Designing a Two-Helix Binder for a Greasy Helical Patch with a Charged Rim

The target is fatty acid-binding-like protein 3 from Trichinellida, possibly one domain of it. Its site sets two chemical problems side by side. Target helix residues P28, L29, M32, I33 and M36 form an oily surface that calls for nonpolar side chains. Around them lie loops and strands carrying charge: R63, D82, K84, E108 and K131. Between the two, target residues G24 and V26 offer backbone groups that can hydrogen bond. Every structure and every verdict below comes from computation; nothing was measured, so whether any of these designs binds is unknown.

Target sequence: MERFLGKYHGVGTENMDEYFKARGMVWPLRKMILSMMDPKNAKREFSEMGDGNFIYKDIGSTRTPVNWSFRLGETFTSTSYDGKQHKILFEFDPSGLKLLEKHEIVDEPESQQIYEHYLDNGQLIWVLKIKDTSAKWFYVREQ

The starting binder, a 63-residue minibinder, laid two helices across this site. Helix 1 contributed Q14, I18 and I21, among others; helix 2 contributed V44, F45, I52 and several charged residues near its end. This was the first reference.

Starting binder: EEEEEEDEELVALQYKIIAAIKAIIRERKARNGGKLTEEDKQYVFNKAMDDIYFLFDLRRRRQ

Predicted complex (target, then binder):
Amino acid sequence: MERFLGKYHGVGTENMDEYFKARGMVWPLRKMILSMMDPKNAKREFSEMGDGNFIYKDIGSTRTPVNWSFRLGETFTSTSYDGKQHKILFEFDPSGLKLLEKHEIVDEPESQQIYEHYLDNGQLIWVLKIKDTSAKWFYVREQ
Amino acid sequence: EEEEEEDEELVALQYKIIAAIKAIIRERKARNGGKLTEEDKQYVFNKAMDDIYFLFDLRRRRQ
Repeated sequence: MERFLGKYHGVGTENMDEYFKARGMVWPLRKMILSMMDPKNAKREFSEMGDGNFIYKDIGSTRTPVNWSFRLGETFTSTSYDGKQHKILFEFDPSGLKLLEKHEIVDEPESQQIYEHYLDNGQLIWVLKIKDTSAKWFYVREQ
Repeated sequence: EEEEEEDEELVALQYKIIAAIKAIIRERKARNGGKLTEEDKQYVFNKAMDDIYFLFDLRRRRQ
């Protein structure tokens, strides 16, 4: 977790038009949203409370700003990006390089979603997936 | 699968969202002398994402 701790702001995205299209968004809506999107308005934070407890914040990249307290490997329930209650789990992948963010909507066991966080050349990368399409948000660390 | 059977309805709802967002843009421009501020752009983005997540949540639930 130590590598991920810090405050970040967005600097770019990759493949968001195809991601929105794969989610079923019509072209005029995709164009409108992409024209209003400014990655610099997205703020993301990982911090620690101590004793293995962490805080994750996300503002400006999704529908609902989030502020979650979590422990690695322990499922918790909170309001997620879509404004619904999710069971959420943060854990590292087998390599230890990717922080996985696993979601299941409460009472919907087939609703599993996995987001990925990793570091590349000093940037934080957030990966969003739907079917065979993936998109990325790129963040730089703030001081 | 079953979500494909609702595509026409979800498409129609998206056009209603587009119309609503255009009205918001028009109103915000009227406040600011024909321009959108950065705060206005963020507001429009957040509103659009709220509506979109709601639509796609309905589609994804499969019920």

The first candidate carried Q14V. In helix 1 of the binder, Q14 hydrogen bonded to the backbone of target G24 and V26 and lay against M25, V26 and L29. In the Q14V variant, the binder's hold on the target was predicted to be far weaker. The model no longer placed the interface with confidence. Valine's side chain cannot hydrogen bond, which probably left those backbone groups unsatisfied. The reference stayed as it was.

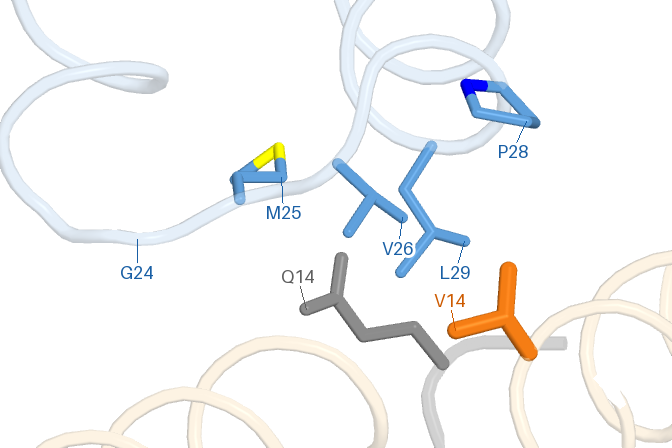
Q14V in close-up, with the old side chain gray, the new one orange and target residues G24, M25, V26, P28 and L29 blue. Here and below, any dashes link polar atoms that lie close in one sampled model; the description keeps to bonds found in a majority of the models.

The next substitution was V44Y, in helix 2, where V44 rested against target M36. The V44Y variant showed reduced predicted binding to the target, and its modelled placement was also uncertain. Tyrosine is much larger than valine and carries a polar hydroxyl, so it may suit this small nonpolar contact poorly. The reference was kept.

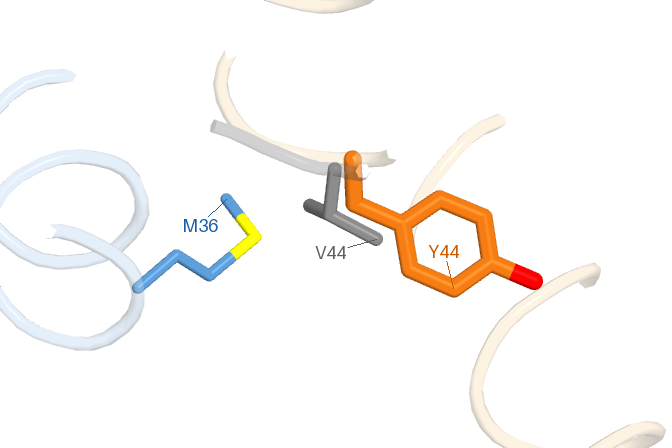
V44Y in close-up, with target residue M36.

F56M changed a helix 2 residue whose ring lay against target R23. The F56M variant was predicted to engage the target more strongly than the reference did, and it became the new reference. M56 still touched R23, while binder R60 now sat near K84, a pairing of like charges. These contacts do not explain the gain; methionine's slimmer, more flexible chain may simply fit better.

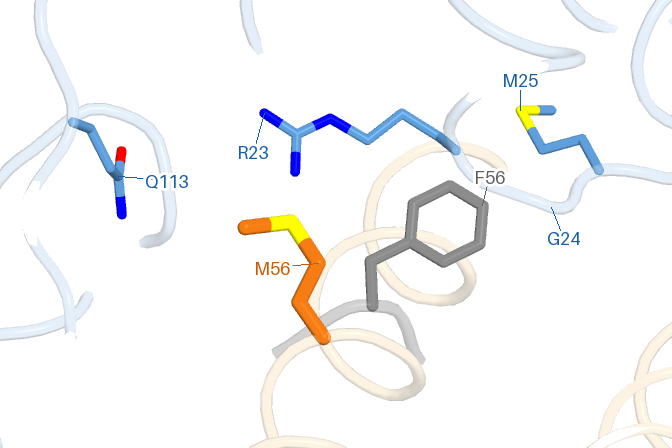
F56M in close-up, with target residues R23, G24, M25 and Q113.

Q14L returned to the glutamine that hydrogen bonded to G24 and V26 and touched M25, V26 and L29. In the Q14L variant, the hold on the target was predicted to be far weaker, again with no trustworthy placement. Leucine is close to glutamine in size, so the missing polarity is the likelier cause. The reference did not change.

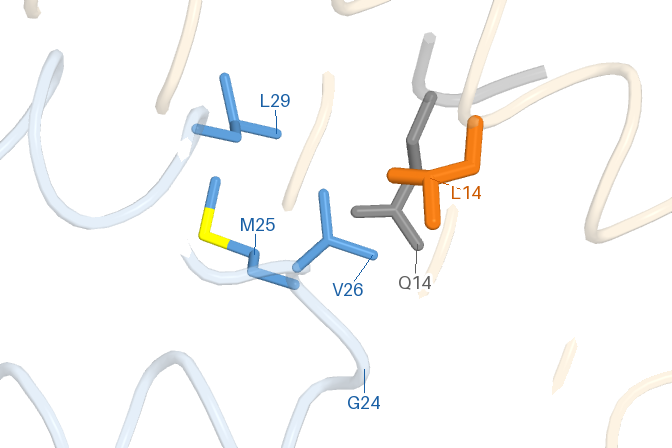
Q14L in close-up, with target residues G24, M25, V26 and L29.

Y15F removed only a hydroxyl, from a helix 1 residue lying against target V26. The Y15F variant showed essentially unchanged predicted binding. F15 kept the contact with V26, which suggests that the ring matters here more than the hydroxyl. The substitution was not carried forward.

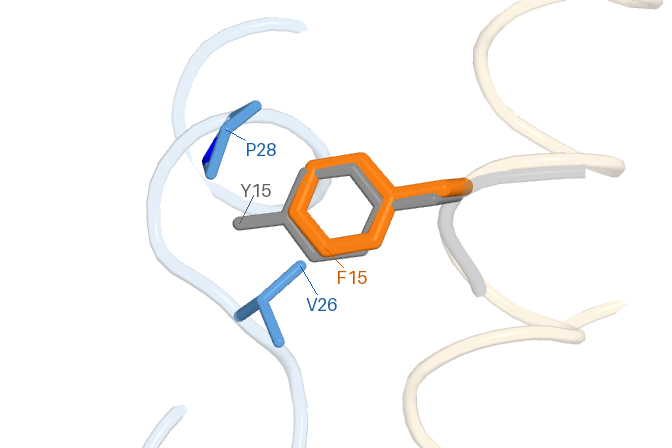
Y15F in close-up, with target residues V26 and P28.

I52V trimmed a helix 2 side chain that touched target F20 and M25. The I52V variant was predicted to engage the target more strongly than the reference did, and replaced it. V52 kept M25 and exchanged F20 for I33, while binder Y15 gained P28. The smaller side chain may let the helices settle more comfortably on the oily surface.

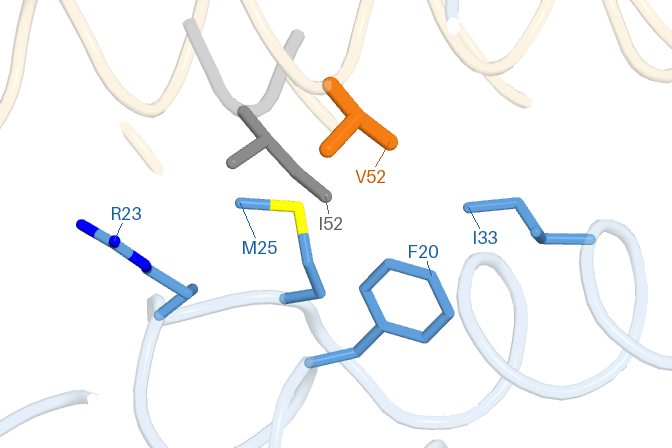
I52V in close-up, with target residues F20, R23, M25 and I33.

R60E reversed a charge near the end of helix 2. R60 formed a salt bridge with target E108, though it also sat near the like-charged K84. In the R60E variant, the binder's hold was predicted to be far weaker. E60 made no steady contact with the target. Farther up the helix, A48 and M49 gained I33 as V52 lost it. Losing the salt bridge and placing a negative charge near E108 probably did the harm. The reference stood.

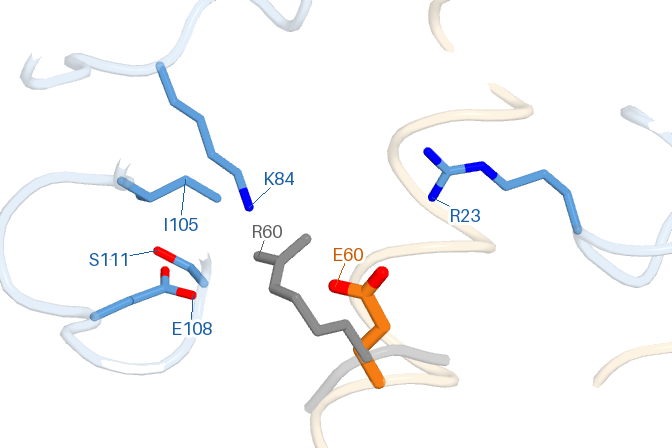
R60E in close-up, with target residues R23, K84, I105, E108 and S111.

Q14N tested a shorter relative of the glutamine that bonded to G24 and V26 and touched M25, V26 and L29. The Q14N variant showed about the same predicted binding as the reference, which was retained. N14 kept the backbone hydrogen bonds and its contacts with M25 and V26. It gave up L29, which binder I17 then reached. Asparagine has the same amide group as glutamine, which likely explains the tolerance.

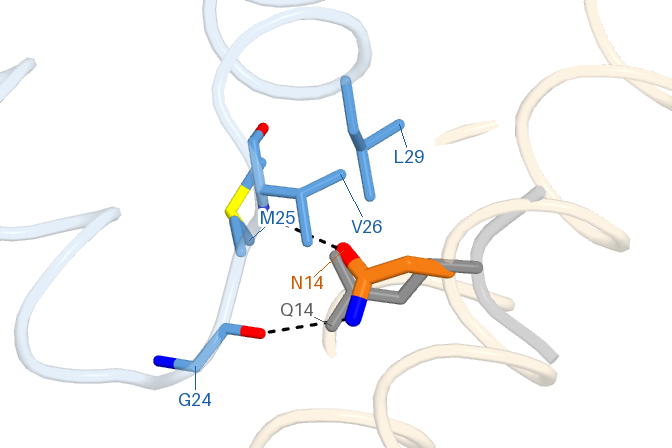
Q14N in close-up, with target residues G24, M25, V26 and L29.

One candidate combined I18T, V44I and M56L. In the reference, I18 touched target P28, L29 and M32, V44 touched M36, and M56 touched R23. The triple variant was predicted to engage the target less strongly than the reference did, and was set aside. I44 and L56 kept their predecessors' contacts, but T18 held only P28. Threonine is smaller and more polar than isoleucine, a plausible weakness on this surface, though the three effects cannot be separated.

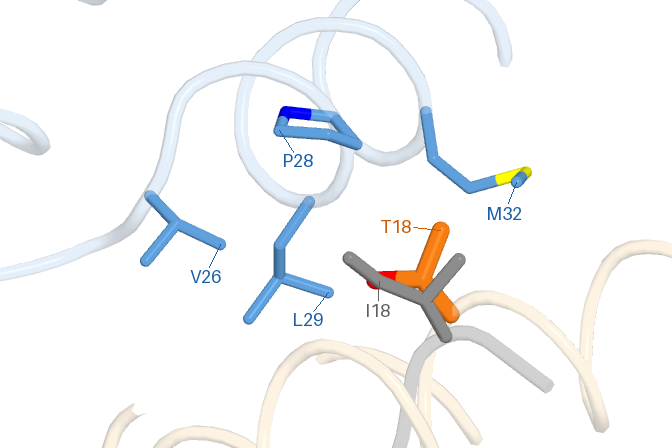
I18T from the I18T, V44I, M56L candidate, with target residues V26, P28, L29 and M32.

Y53F took the hydroxyl from a helix 2 residue that lay against target R63, Y81 and D82. In the Y53F variant, the hold on the target was predicted to be weaker, so the reference remained. F53 kept Y81 and D82 but lost R63. In this polar, charged neighborhood, the hydroxyl was probably useful.

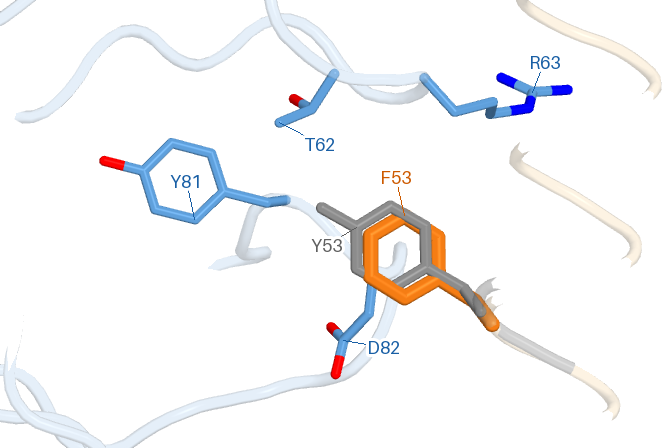
Y53F in close-up, with target residues T62, R63, Y81 and D82.

Q14N then reappeared, paired with R59H. Q14 still made its backbone bonds to G24 and V26 and touched M25, V26 and L29; R59, in helix 2, lay against target R23. The Q14N, R59H variant showed improved predicted binding and became the reference. N14 behaved as before, and H59 touched both R23 and G24. Since Q14N alone had made little difference on the same background, the gain appears to depend on R59H, alone or in combination. Histidine usually carries less positive charge than arginine, which may ease repulsion from R23.

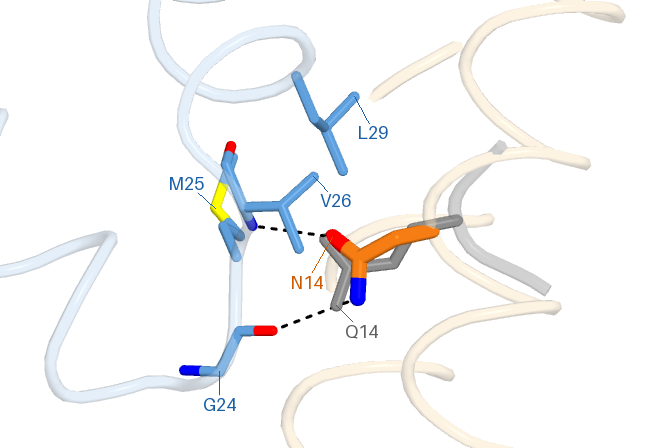
Q14N from the Q14N, R59H candidate, with target residues G24, M25, V26 and L29.

E6L, L10V and F45L came together. E6, in the loop before helix 1, and L10, in helix 1, had no steady target contact; F45, in helix 2, lay against I33, M36 and M37. The triple variant was predicted to engage the target more strongly than the reference did, and took its place. L6 now rested on G24, V10 only grazed it, and L45 kept all three of F45's contacts. Elsewhere, E4 gained a salt bridge with K131 and H59 a hydrogen bond to the backbone of A22, while D50 lost its salt bridge with R63. The added nonpolar contact at L6 may have helped, but the gain cannot be assigned to one substitution.

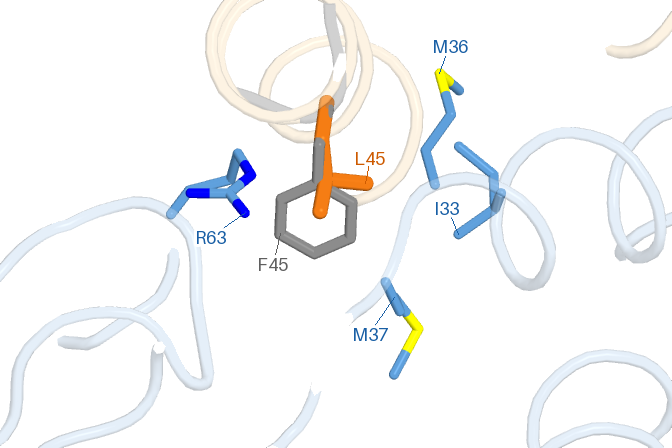
F45L from the E6L, L10V, F45L candidate, with target residues I33, M36, M37 and R63.

D50A and L55Y were both in helix 2. D50 had no steady contact in this reference, whereas L55 lay against target M25. In the double variant, the binder's hold was predicted to be far weaker, and the reference was kept. The whole binder shifted: Y55 lost its contact, A50 only skimmed T64, Y81 and D82, and the E4 salt bridge with K131 disappeared. The bulkier tyrosine may not fit against M25, but the pair leaves D50A's share unknown.

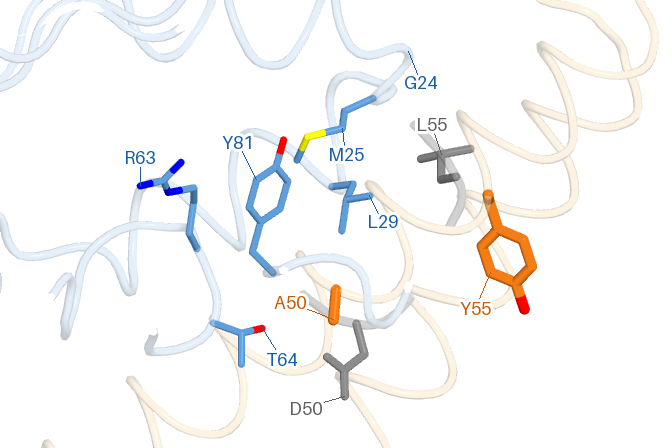
L55Y and D50A in close-up, with target residues G24, M25, L29, R63, T64 and Y81.

F54E and R61K followed, also in helix 2. F54 had no steady contact, and R61 sat near the like-charged target K84. The double variant showed about the same predicted binding as the reference, which stayed. E54 formed a salt bridge with K84 and K61 one with E108, but E4 lost its own with K131. That loss may have offset the new charge pairs.

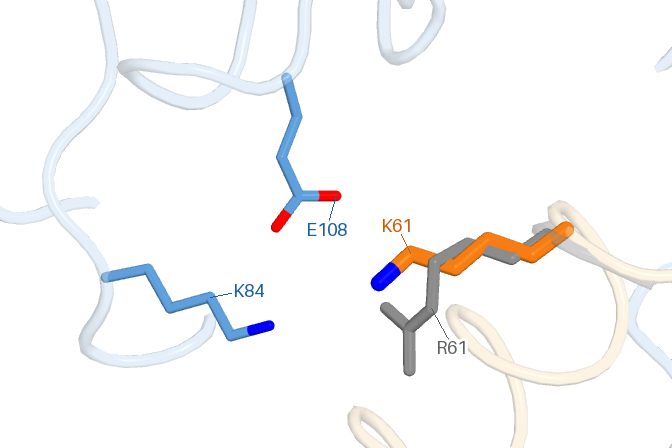
R61K from the F54E, R61K candidate, with target residues K84 and E108.

R61K was also tried alone, replacing the arginine near K84. The variant was predicted to engage the target about as strongly as the reference did, and was not adopted. K61 remained near K84 without reaching E108, and the E4 salt bridge with K131 was again lost. Both side chains are positively charged, which fits the small effect.

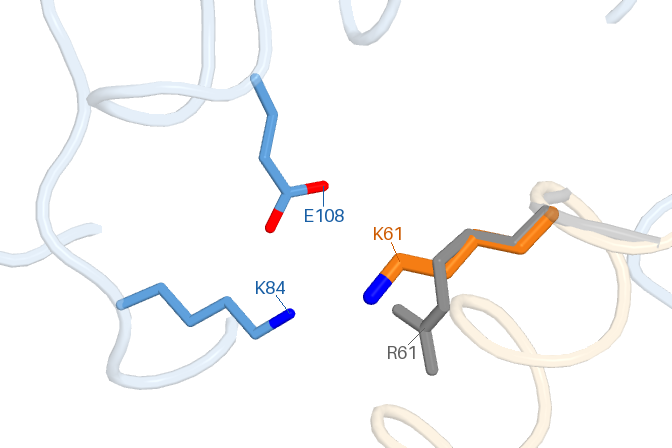
R61K as a single substitution, with target residues K84 and E108.

F54E alone replaced the phenylalanine that had no steady target contact. In this variant, the predicted hold on the target was essentially unchanged, and the reference stood. E54 barely met K84, so an opposite charge nearby seems to have added little without a firm contact.

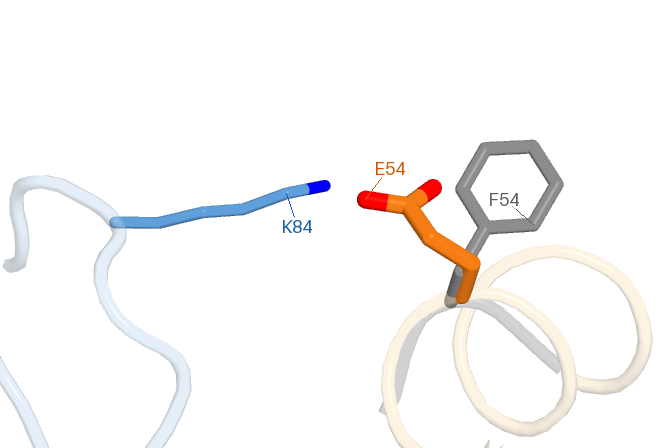
F54E as a single substitution, with target residue K84.

The best design was therefore the E6L, L10V, F45L candidate, which also carried F56M, I52V, Q14N and R59H. It was predicted to bind far more strongly than the starting binder.

Final binder: EEEEELDEEVVALNYKIIAAIKAIIRERKARNGGKLTEEDKQYVLNKAMDDVYFLMDLHRRRQ

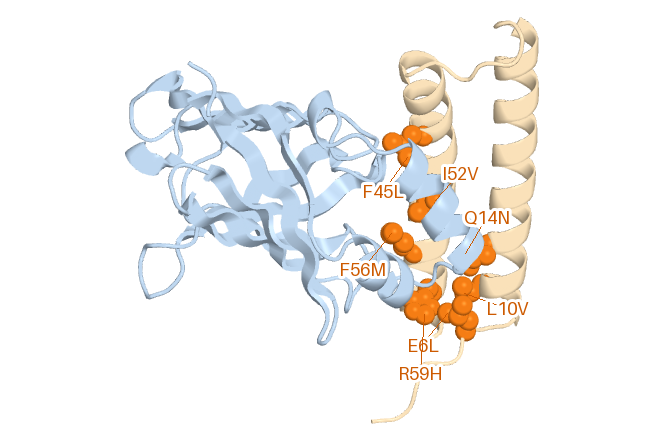
The whole final complex, with the target pale blue, the binder pale orange and side chains that differ from the start shown as orange spheres.

The predictions favor a binder that answers each part of this site in kind. Position 14 wants an amide: glutamine or asparagine kept the bonds to the backbone of G24 and V26, while valine and leucine fared far worse. Over the oily helix, nonpolar side chains of modest size are favored, with valine at 52 and probably isoleucine at 18, leucine at 45 and leucine at 55, though those last three were tested only in combinations. Tyrosine at 44 is best avoided. Methionine did better than phenylalanine at 56, and histidine at 59 looks helpful beside R23. At 53, tyrosine is preferred to phenylalanine; at 15, either will do. Near the charged rim, R60 should stay positive to pair with E108. Position 61 accepts arginine or lysine, and 54 tolerates glutamate without clear benefit. The broader lesson is to match polarity first and then size, and to expect little from a new charge that makes no firm contact or costs a salt bridge elsewhere.